The target was the DNA starvation/stationary phase protection protein from Bacillales.

Target sequence: MYIETALNVQVANWSVLYTKLHHYHWYVKGPLFFTLHVKFEELYNEAATVVDDFAERILAIGGKPAASFKEFLELATIEEAKSGLTAEQMVESLVKDYKQIAVELKKLIALAEDNQDYGTADMATTLVENVEKTIWMLSALLAVPVTQ

Starting minibinder sequence: HMSPAERHRALAEELKRRLRRASQDPYEEFLYLAVLEKVLAENGIAEALERLARAIREQSGPVEAGERILSEMSLENLEIFSRALERVFSQ

Computed backbone of the complex, before any changes:
């Protein structure tokens, strides 16, 4: 896989995730409503930043960033949000998506290093660290008791 | 050994000390306050829940709101909260 293609998969994934997080932000209910409502907003603002950072990296290496919903849906490896999820299911869905993204970013780091593209490798490394913290935090929320 | 009142104050102070420690790490602060919100919601402590929710939403003193809430909670609710915290932070 070429570095430009791998970067564009991430532009697409974080664009899909942006909309997914808005969906969850609007529809979340339950005893963690306030925490999740704010957290999903923080996460979609982060997703918007990642989209722009990766798209501009593609431009910086002479590529063409994906820039339409059709391209995003064709390239993305994570799925759009399903309707009717509980708050717990929303969090589980996000943990799955962030884990998929972390795997892909680690492959991108290796690819970028093999091609002496240390700028892309550094950028992806920083993002992996943040994604892993997000996975840990969201996973810990699944441990918060629902009853009792 | 301890009277109920002494036990109440000791537990409230312990939980506030843990909140101050958690506040040194944004991820630990988030989890602490999420557990507190859930306990307040599930136990019908509506006024405290509203104060915490406002502080979280506005990003304006949620740790301070949490500390005040812990001072006002009943011993029974503090014990429920303490057990919930142990489950989350032992993971």
């Amino acid at each position: 896989m070429y570095i430009e293609t791998a970067l564009n998969v991430q532009v697409a994934n974080w664009s899909v995730l942006y909309t997914k997080l808005h969906h969850y932000h609007w529809y979340v209910k339950g005893p963690l409503f306030f925490t999740l409502h704010v957290k999903f907003e923080e996460l979609y603002n982060e997703a918007a930043t990642v989209v722009d950072d990766f798209a501009e990296r593609i431009l910086a290496i002479g590529g063409k960033p994906a820039a339409s919903f059709k391209e995003f849906l064709e390239l993305a490896t994570i799925e759009e949000a399903k309707s009717g999820l509980t708050a717990e299911q929303m969090v589980e869905s996000l943990v799955k998506d962030y884990k998929q993204i972390a795997v892909e970013l680690k492959k991108l780091i290796a690819l970028a290093e093999d091609n002496q593209d240390y700028g892309t490798a550094d950028m992806a490394t920083t993002l992996v660290e943040n994604v892993e913290k997000t996975i840990w935090m969201l996973s810990a929320l699944l441990a918060v008791p629902v009853t009792q | 050994h301890m009277s109920p009142a002494e036990r109440h104050r000791a537990l409230a102070e312990e939980l506030k000390r843990r909140l101050r420690r958690a506040s040194q790490d944004p991820y630990e602060e988030f989890l602490y306050l999420a557990v507190l919100e859930k306990v307040l919601a599930e136990n019908g402590i509506a006024e405290a829940l509203e104060r915490l929710a406002r502080a979280i939403r506005e990003q304006s003193g949620p740790v301070e709101a949490g500390e005040r809430i812990l001072s006002e909670m009943s011993l029974e609710n503090l014990e429920i909260f303490s057990r919930a915290l142990e489950r989350v932070f032992s993971q």

All structures and rankings below came from computation, and no affinity was measured.

## Design 1: p.Tyr27Thr

In binder helix 2, Tyr27 lay against target Lys133, Trp136 and Met137. With threonine in its place the design ranked worse, and the starting sequence remained the template for further swaps. No reliable pose emerged, but threonine was probably too short to cover this helical patch as the aromatic ring had.

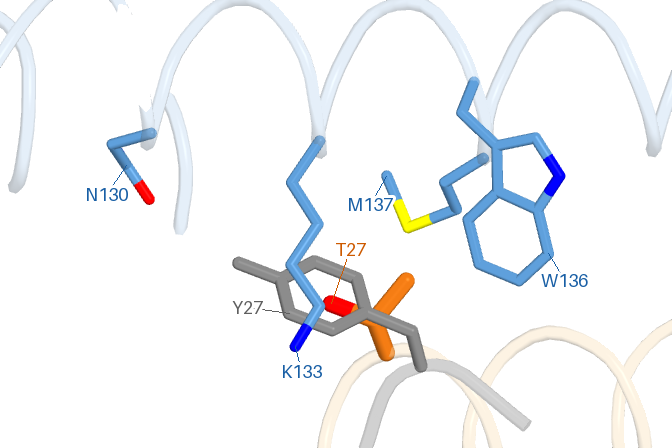
The p.Tyr27Thr swap beside target Lys133, Trp136 and Met137, with the old side chain gray, the new one orange and target residues blue. The close-ups each come from a single predicted structure, whose polar contacts are dashed; the discussion ignores those that don't recur across predictions.

## Design 2: p.Glu37Trp

Glu37, also in binder helix 2, touched target Leu32 and Phe34 and hydrogen-bonded to the Thr35 side chain and the backbone of Phe34 and Thr35. The calculation disfavored tryptophan, and the template was kept. The variant could not be placed with confidence, plausibly because an indole cannot accept hydrogen bonds as a carboxylate does.

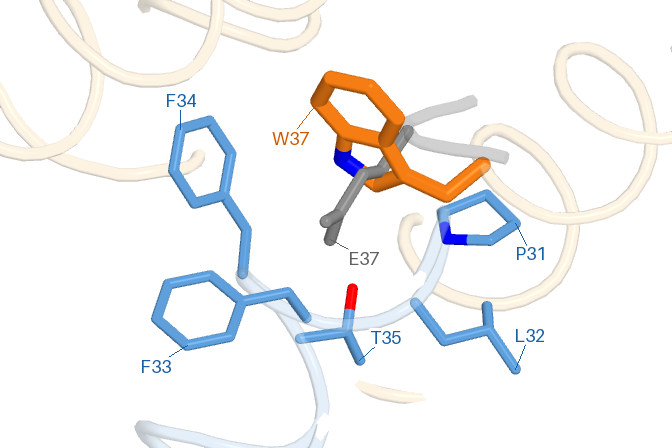
The p.Glu37Trp swap with target residues Pro31 through Thr35.

## Design 3: p.Leu49Arg

Leu49 in binder helix 3 rested on target Phe34. The modelled interaction got stronger with arginine, and this design became the template. Arg49 kept the Phe34 contact, reached target Pro31 and hydrogen-bonded to the backbone of target Gly30, while binder Ile80 met target Gln148. Arginine's long chain probably preserved the packing while delivering a hydrogen-bond donor to the target loop.

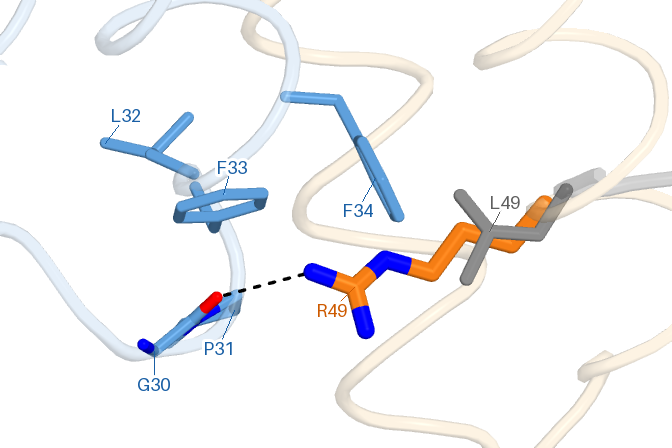
The p.Leu49Arg swap near target Gly30, Pro31 and Phe34.

## Design 4: p.Lys38Thr

From binder helix 2, Lys38 spanned two target loops, touching Pro31 and Leu32 in one and Val144 in the other. Predicted affinity fell sharply with threonine, so the swap was dropped. The model gave no dependable pose, but a short, branched residue would be unlikely to bridge these loops and is less suited to a helix.

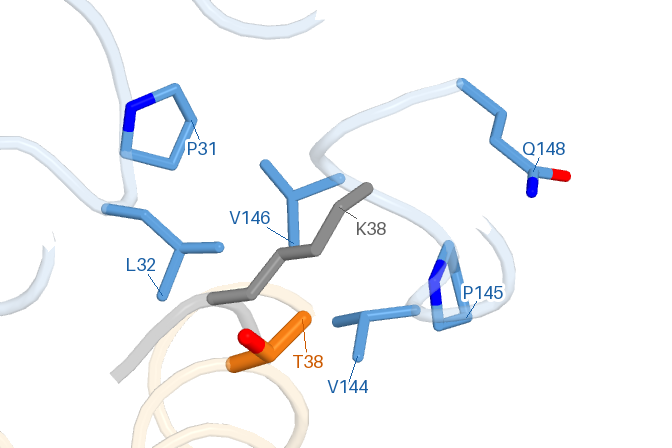
The p.Lys38Thr swap among target Pro31, Leu32, Val144 and Pro145.

## Design 5: p.Arg49Thr

The template's Arg49 contacted target Pro31 and Phe34 and bonded to the Gly30 backbone. Threonine ranked far worse, and arginine stayed. The bound arrangement was uncertain, although threonine presumably lacked the reach for either role.

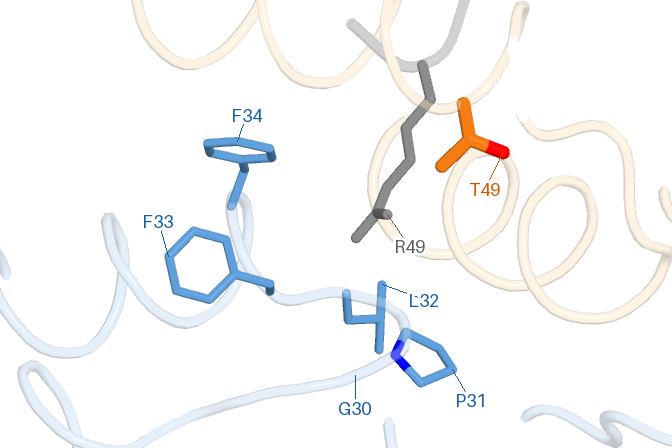
The p.Arg49Thr swap with target residues Gly30 through Phe34.

## Design 6: p.Glu37Trp

This swap was repeated on the template carrying Arg49, where binder Glu37 retained its hydrogen bonds and lay against target Pro31, Leu32, Phe34 and Thr35. It was computed to be highly unfavorable and was discarded. Again no trustworthy pose was obtained. Both results suggested that this site, where a target loop enters a helix, suited a hydrogen-bond acceptor better than a bulky ring.

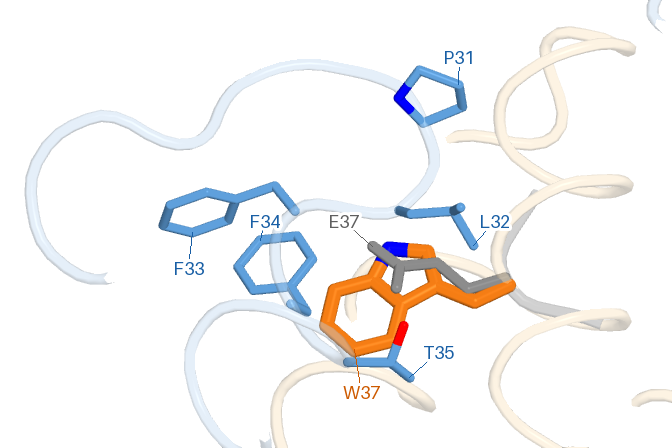
The p.Glu37Trp variant laid onto the template's pose, with target Pro31 through Thr35.

## Design 7: p.Val39Ser

Val39 in binder helix 2 had no persistent contact with the target. Serine made the modelled interaction weaker, leaving the template unchanged. Ser39 likewise found no steady partner, and binder Ile80 lost target Gln148. The contacts did not clearly explain the result, which may have reflected altered packing within the binder.

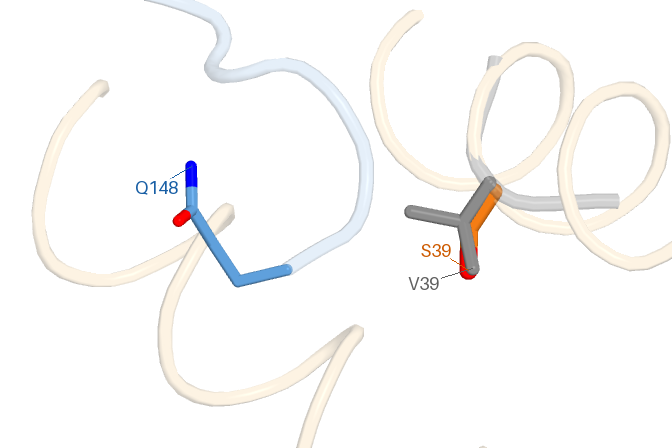
The p.Val39Ser swap shown with target Gln148.

## Design 8: p.Ala53Gly

The methyl group of Ala53, in binder helix 3, sat against target Phe34. With glycine, predicted affinity rose substantially, and the swap was carried forward.

Gly53 only grazed Phe34, but contacts appeared elsewhere: binder Phe30 met target Leu36, binder Glu37 bonded to the backbone of target Phe33, and binder Gln91 reached target Ala140. Binder Ile80 lost target Gln148. Although glycine usually destabilizes a helix, removing the methyl group may have made room for the target's ring and let the surrounding surfaces settle closer.

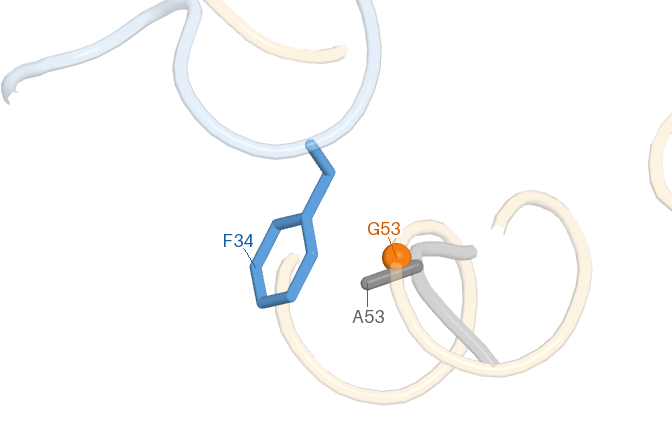
The p.Ala53Gly swap beside target Phe34.

## Design 9: p.Gly53Met

Binder Gly53, in marginal contact with target Phe34, was changed to methionine. The calculation strongly disfavored this design, and glycine was retained. No pose could be assigned reliably. The order of glycine, then alanine, and the poor showing of methionine were consistent with there being little room beside Phe34.

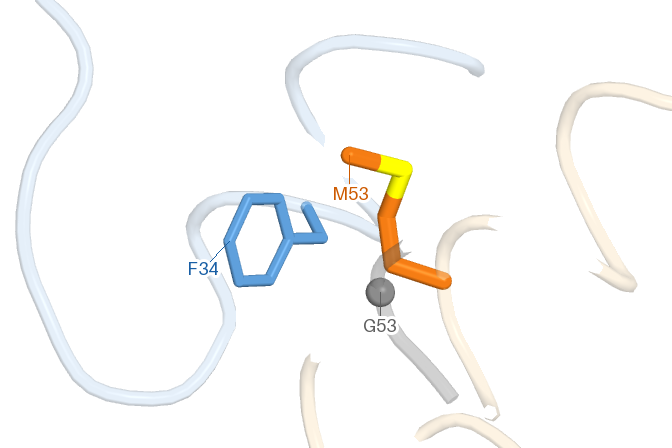
The p.Gly53Met swap beside target Phe34.

## Design 10: p.Phe30Thr/p.Asn43Gln

Both swaps were in binder helix 2. Phe30 contacted target Thr35, Leu36, Lys39, Met137 and Leu141, whereas Asn43 just brushed target Thr147. The pair ranked worse and was not adopted.

Thr30 kept only Met137, and Gln43 hydrogen-bonded to Thr147. Among other shifts, binder Tyr27 replaced binder Glu28 against target Trp136, and binder Lys38 replaced binder Arg49 against target Pro31. Losing a ring that bridged two target helices probably outweighed the new bond, although neither swap was tested alone.

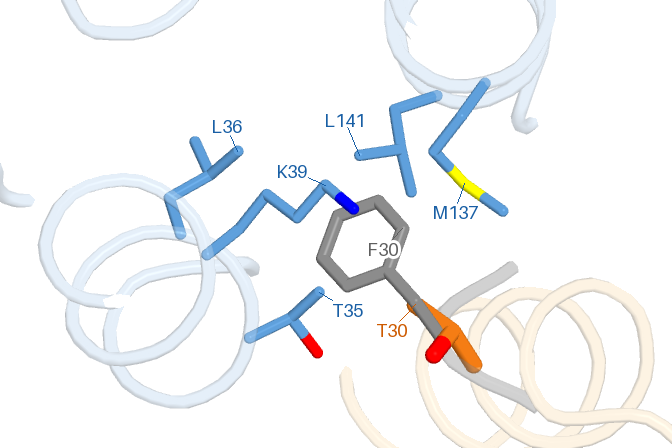
The p.Phe30Thr swap among target Thr35, Leu36, Lys39, Met137 and Leu141.

## Design 11: p.Arg49Ser

Binder Arg49 still lay on target Pro31 and Phe34 and bonded to the Gly30 backbone. The modelled interaction became much weaker with serine, so the template stood. Ser49 scarcely reached Phe34 and made neither loop contact. Other contacts were rearranged, with binder Phe30 losing target Leu36. As with threonine, a small hydroxyl-bearing side chain appeared too short for this position.

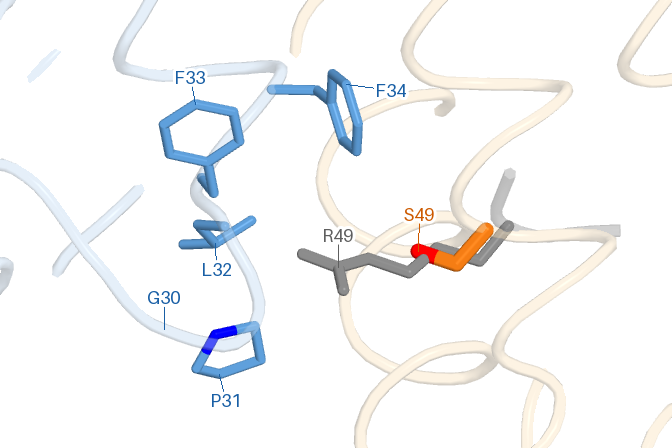
The p.Arg49Ser swap near target Gly30, Pro31 and Phe34.

## Design 12: p.Arg87Val/p.Val88Ala

In binder helix 5, Arg87 touched target Pro145, and Val88 touched target Ala140 and Val144. The double swap was strongly favored by the calculation and became the template.

Val87 lay against target Ala143, while Ala88 only skimmed Ala140 and Val144. Binder helix 2 also gained contacts: its Ala34 met target Leu141, its Val39 met target Thr147, and its Asn43 hydrogen-bonded to that threonine. Smaller side chains may have let the target's C-terminal segment approach more closely, but the contributions of the two swaps could not be separated.

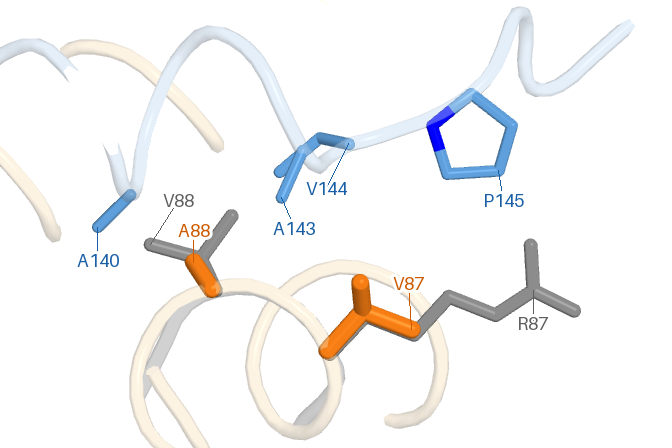
The p.Arg87Val/p.Val88Ala swaps with target Ala140, Ala143, Val144 and Pro145.

## Design 13: p.His8Arg

His8 in binder helix 1 made no lasting target contact. Predicted affinity was essentially unchanged with arginine, and histidine was kept. Arg8 did not engage the target either, as expected for a position away from the interface.

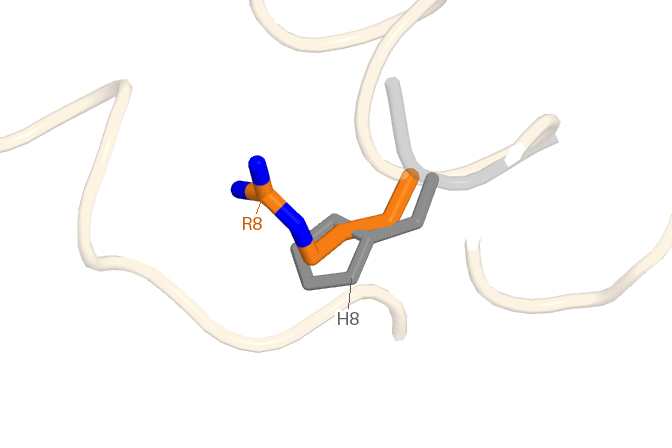
The p.His8Arg swap, with no target residue near enough to be drawn.

## Design 14: p.Arg49Trp

In this template, binder Arg49 bonded to the backbone of target Gly30 and Pro31 and rested against Pro31 and Phe34. Tryptophan ranked about the same and did not displace it. Trp49 retained the Phe34 contact and the bond to the Pro31 backbone, and binder Ile56 gained target Thr35. Taken with leucine, threonine and serine, this suggested that a large side chain bearing a hydrogen-bond donor mattered more than positive charge.

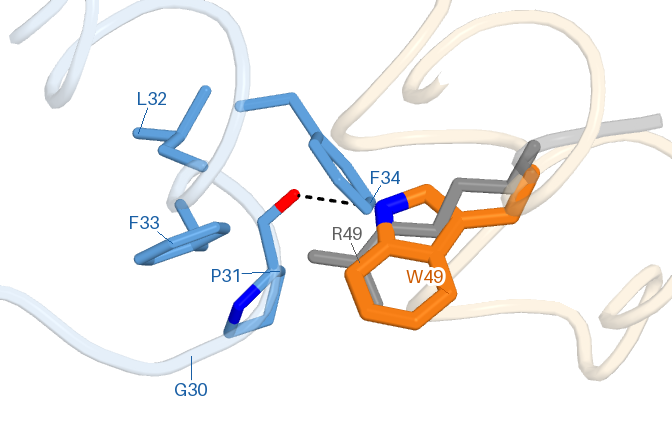
The p.Arg49Trp swap with target residues Gly30 through Phe34.

## Design 15: p.Leu33Ala/p.Phe89Val

Leu33 in binder helix 2 lightly touched target Thr35, and Phe89 in binder helix 5 lay against target Trp136. Predicted affinity dropped steeply, and neither swap was kept.

Ala33 still grazed Thr35, but Val89 had no steady target contact. Binder Glu28 also lost Trp136, and binder Tyr27 exchanged its contact with target Thr134 for a hydrogen bond to target Asn130. Uncovering Trp136 was a plausible cause, although either swap could also have loosened the binder's own packing.

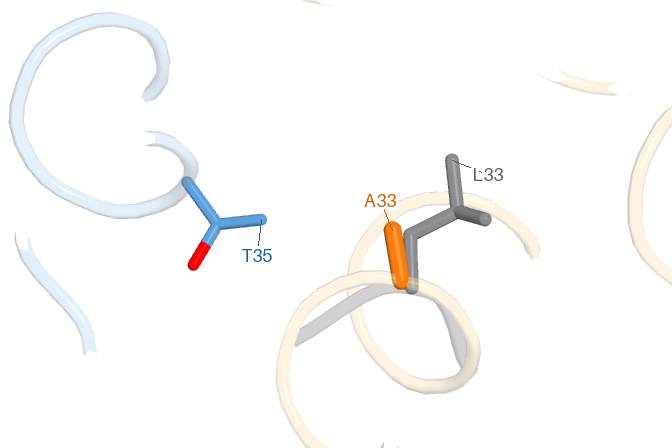
The p.Leu33Ala swap beside target Thr35.

## Design 16: p.Ala41Ser/p.Glu42Gly

Ala41 and Glu42, in binder helix 2, both touched target Pro31. Glu42 also contacted target Val146 and Gln148 and bonded to the side chain and backbone of target Thr147. This combination was computed to be very unfavorable, and the template was retained.

Ser41 stayed on Pro31 and bonded to its backbone, while Gly42 made only glancing contact with Thr147 and Gln148. Binder Val39 lost Thr147, although binder Lys38 gained target Val146 and a bond to the target's Val144 backbone. Loss of the glutamate's hold on the target's tail was the likeliest reason, but it was not tested in isolation.

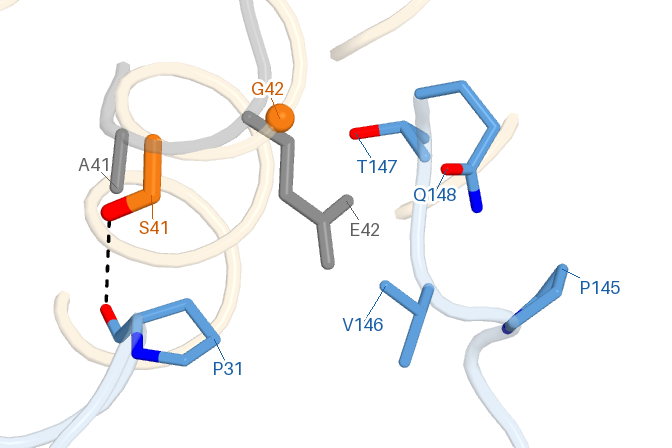
The p.Ala41Ser/p.Glu42Gly swaps with target Pro31 and Pro145 through Gln148.

## Final design

Design 12, carrying p.Leu49Arg/p.Ala53Gly/p.Arg87Val/p.Val88Ala, was the best overall. It ranked far better than the start, and its interface was predicted with confidence.

Final sequence: HMSPAERHRALAEELKRRLRRASQDPYEEFLYLAVLEKVLAENGIAEARERLGRAIREQSGPVEAGERILSEMSLENLEIFSRALEVAFSQ

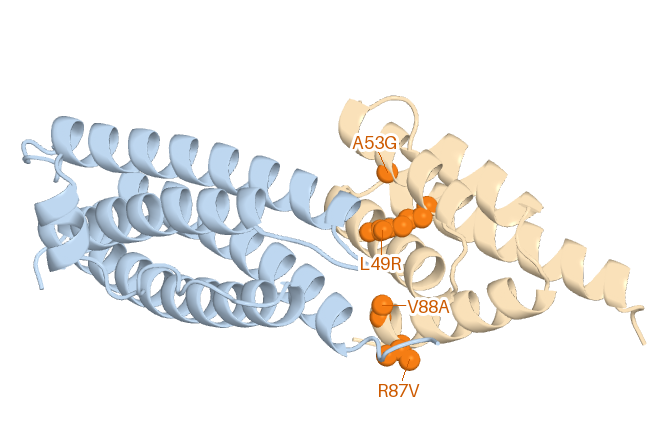
The final complex, with the target pale blue, the binder pale orange and the side chains that differ from the start as orange spheres.

The predictions favored an interface carried mainly by binder helix 2. Its Tyr27 covered the target helix around Lys133 and Met137, its Glu37 accepted hydrogen bonds from target Phe33 through Thr35, and its long Lys38 bridged two target loops. Paired swaps gave less direct support to aromatic rings at binder positions 30 and 89, against target Leu141 and Trp136 respectively, and to glutamate at binder position 42, bonded to target Thr147.

In binder helix 3, the calculations preferred a large hydrogen-bond donor at position 49 and glycine at position 53, both beside target Phe34. In helix 5 they preferred the compact, nonpolar pair Val87 and Ala88. They disfavored tryptophan at binder position 37, bulk at 53, serine at 39, and short polar replacements for the far-reaching side chains at 27, 38 and 49.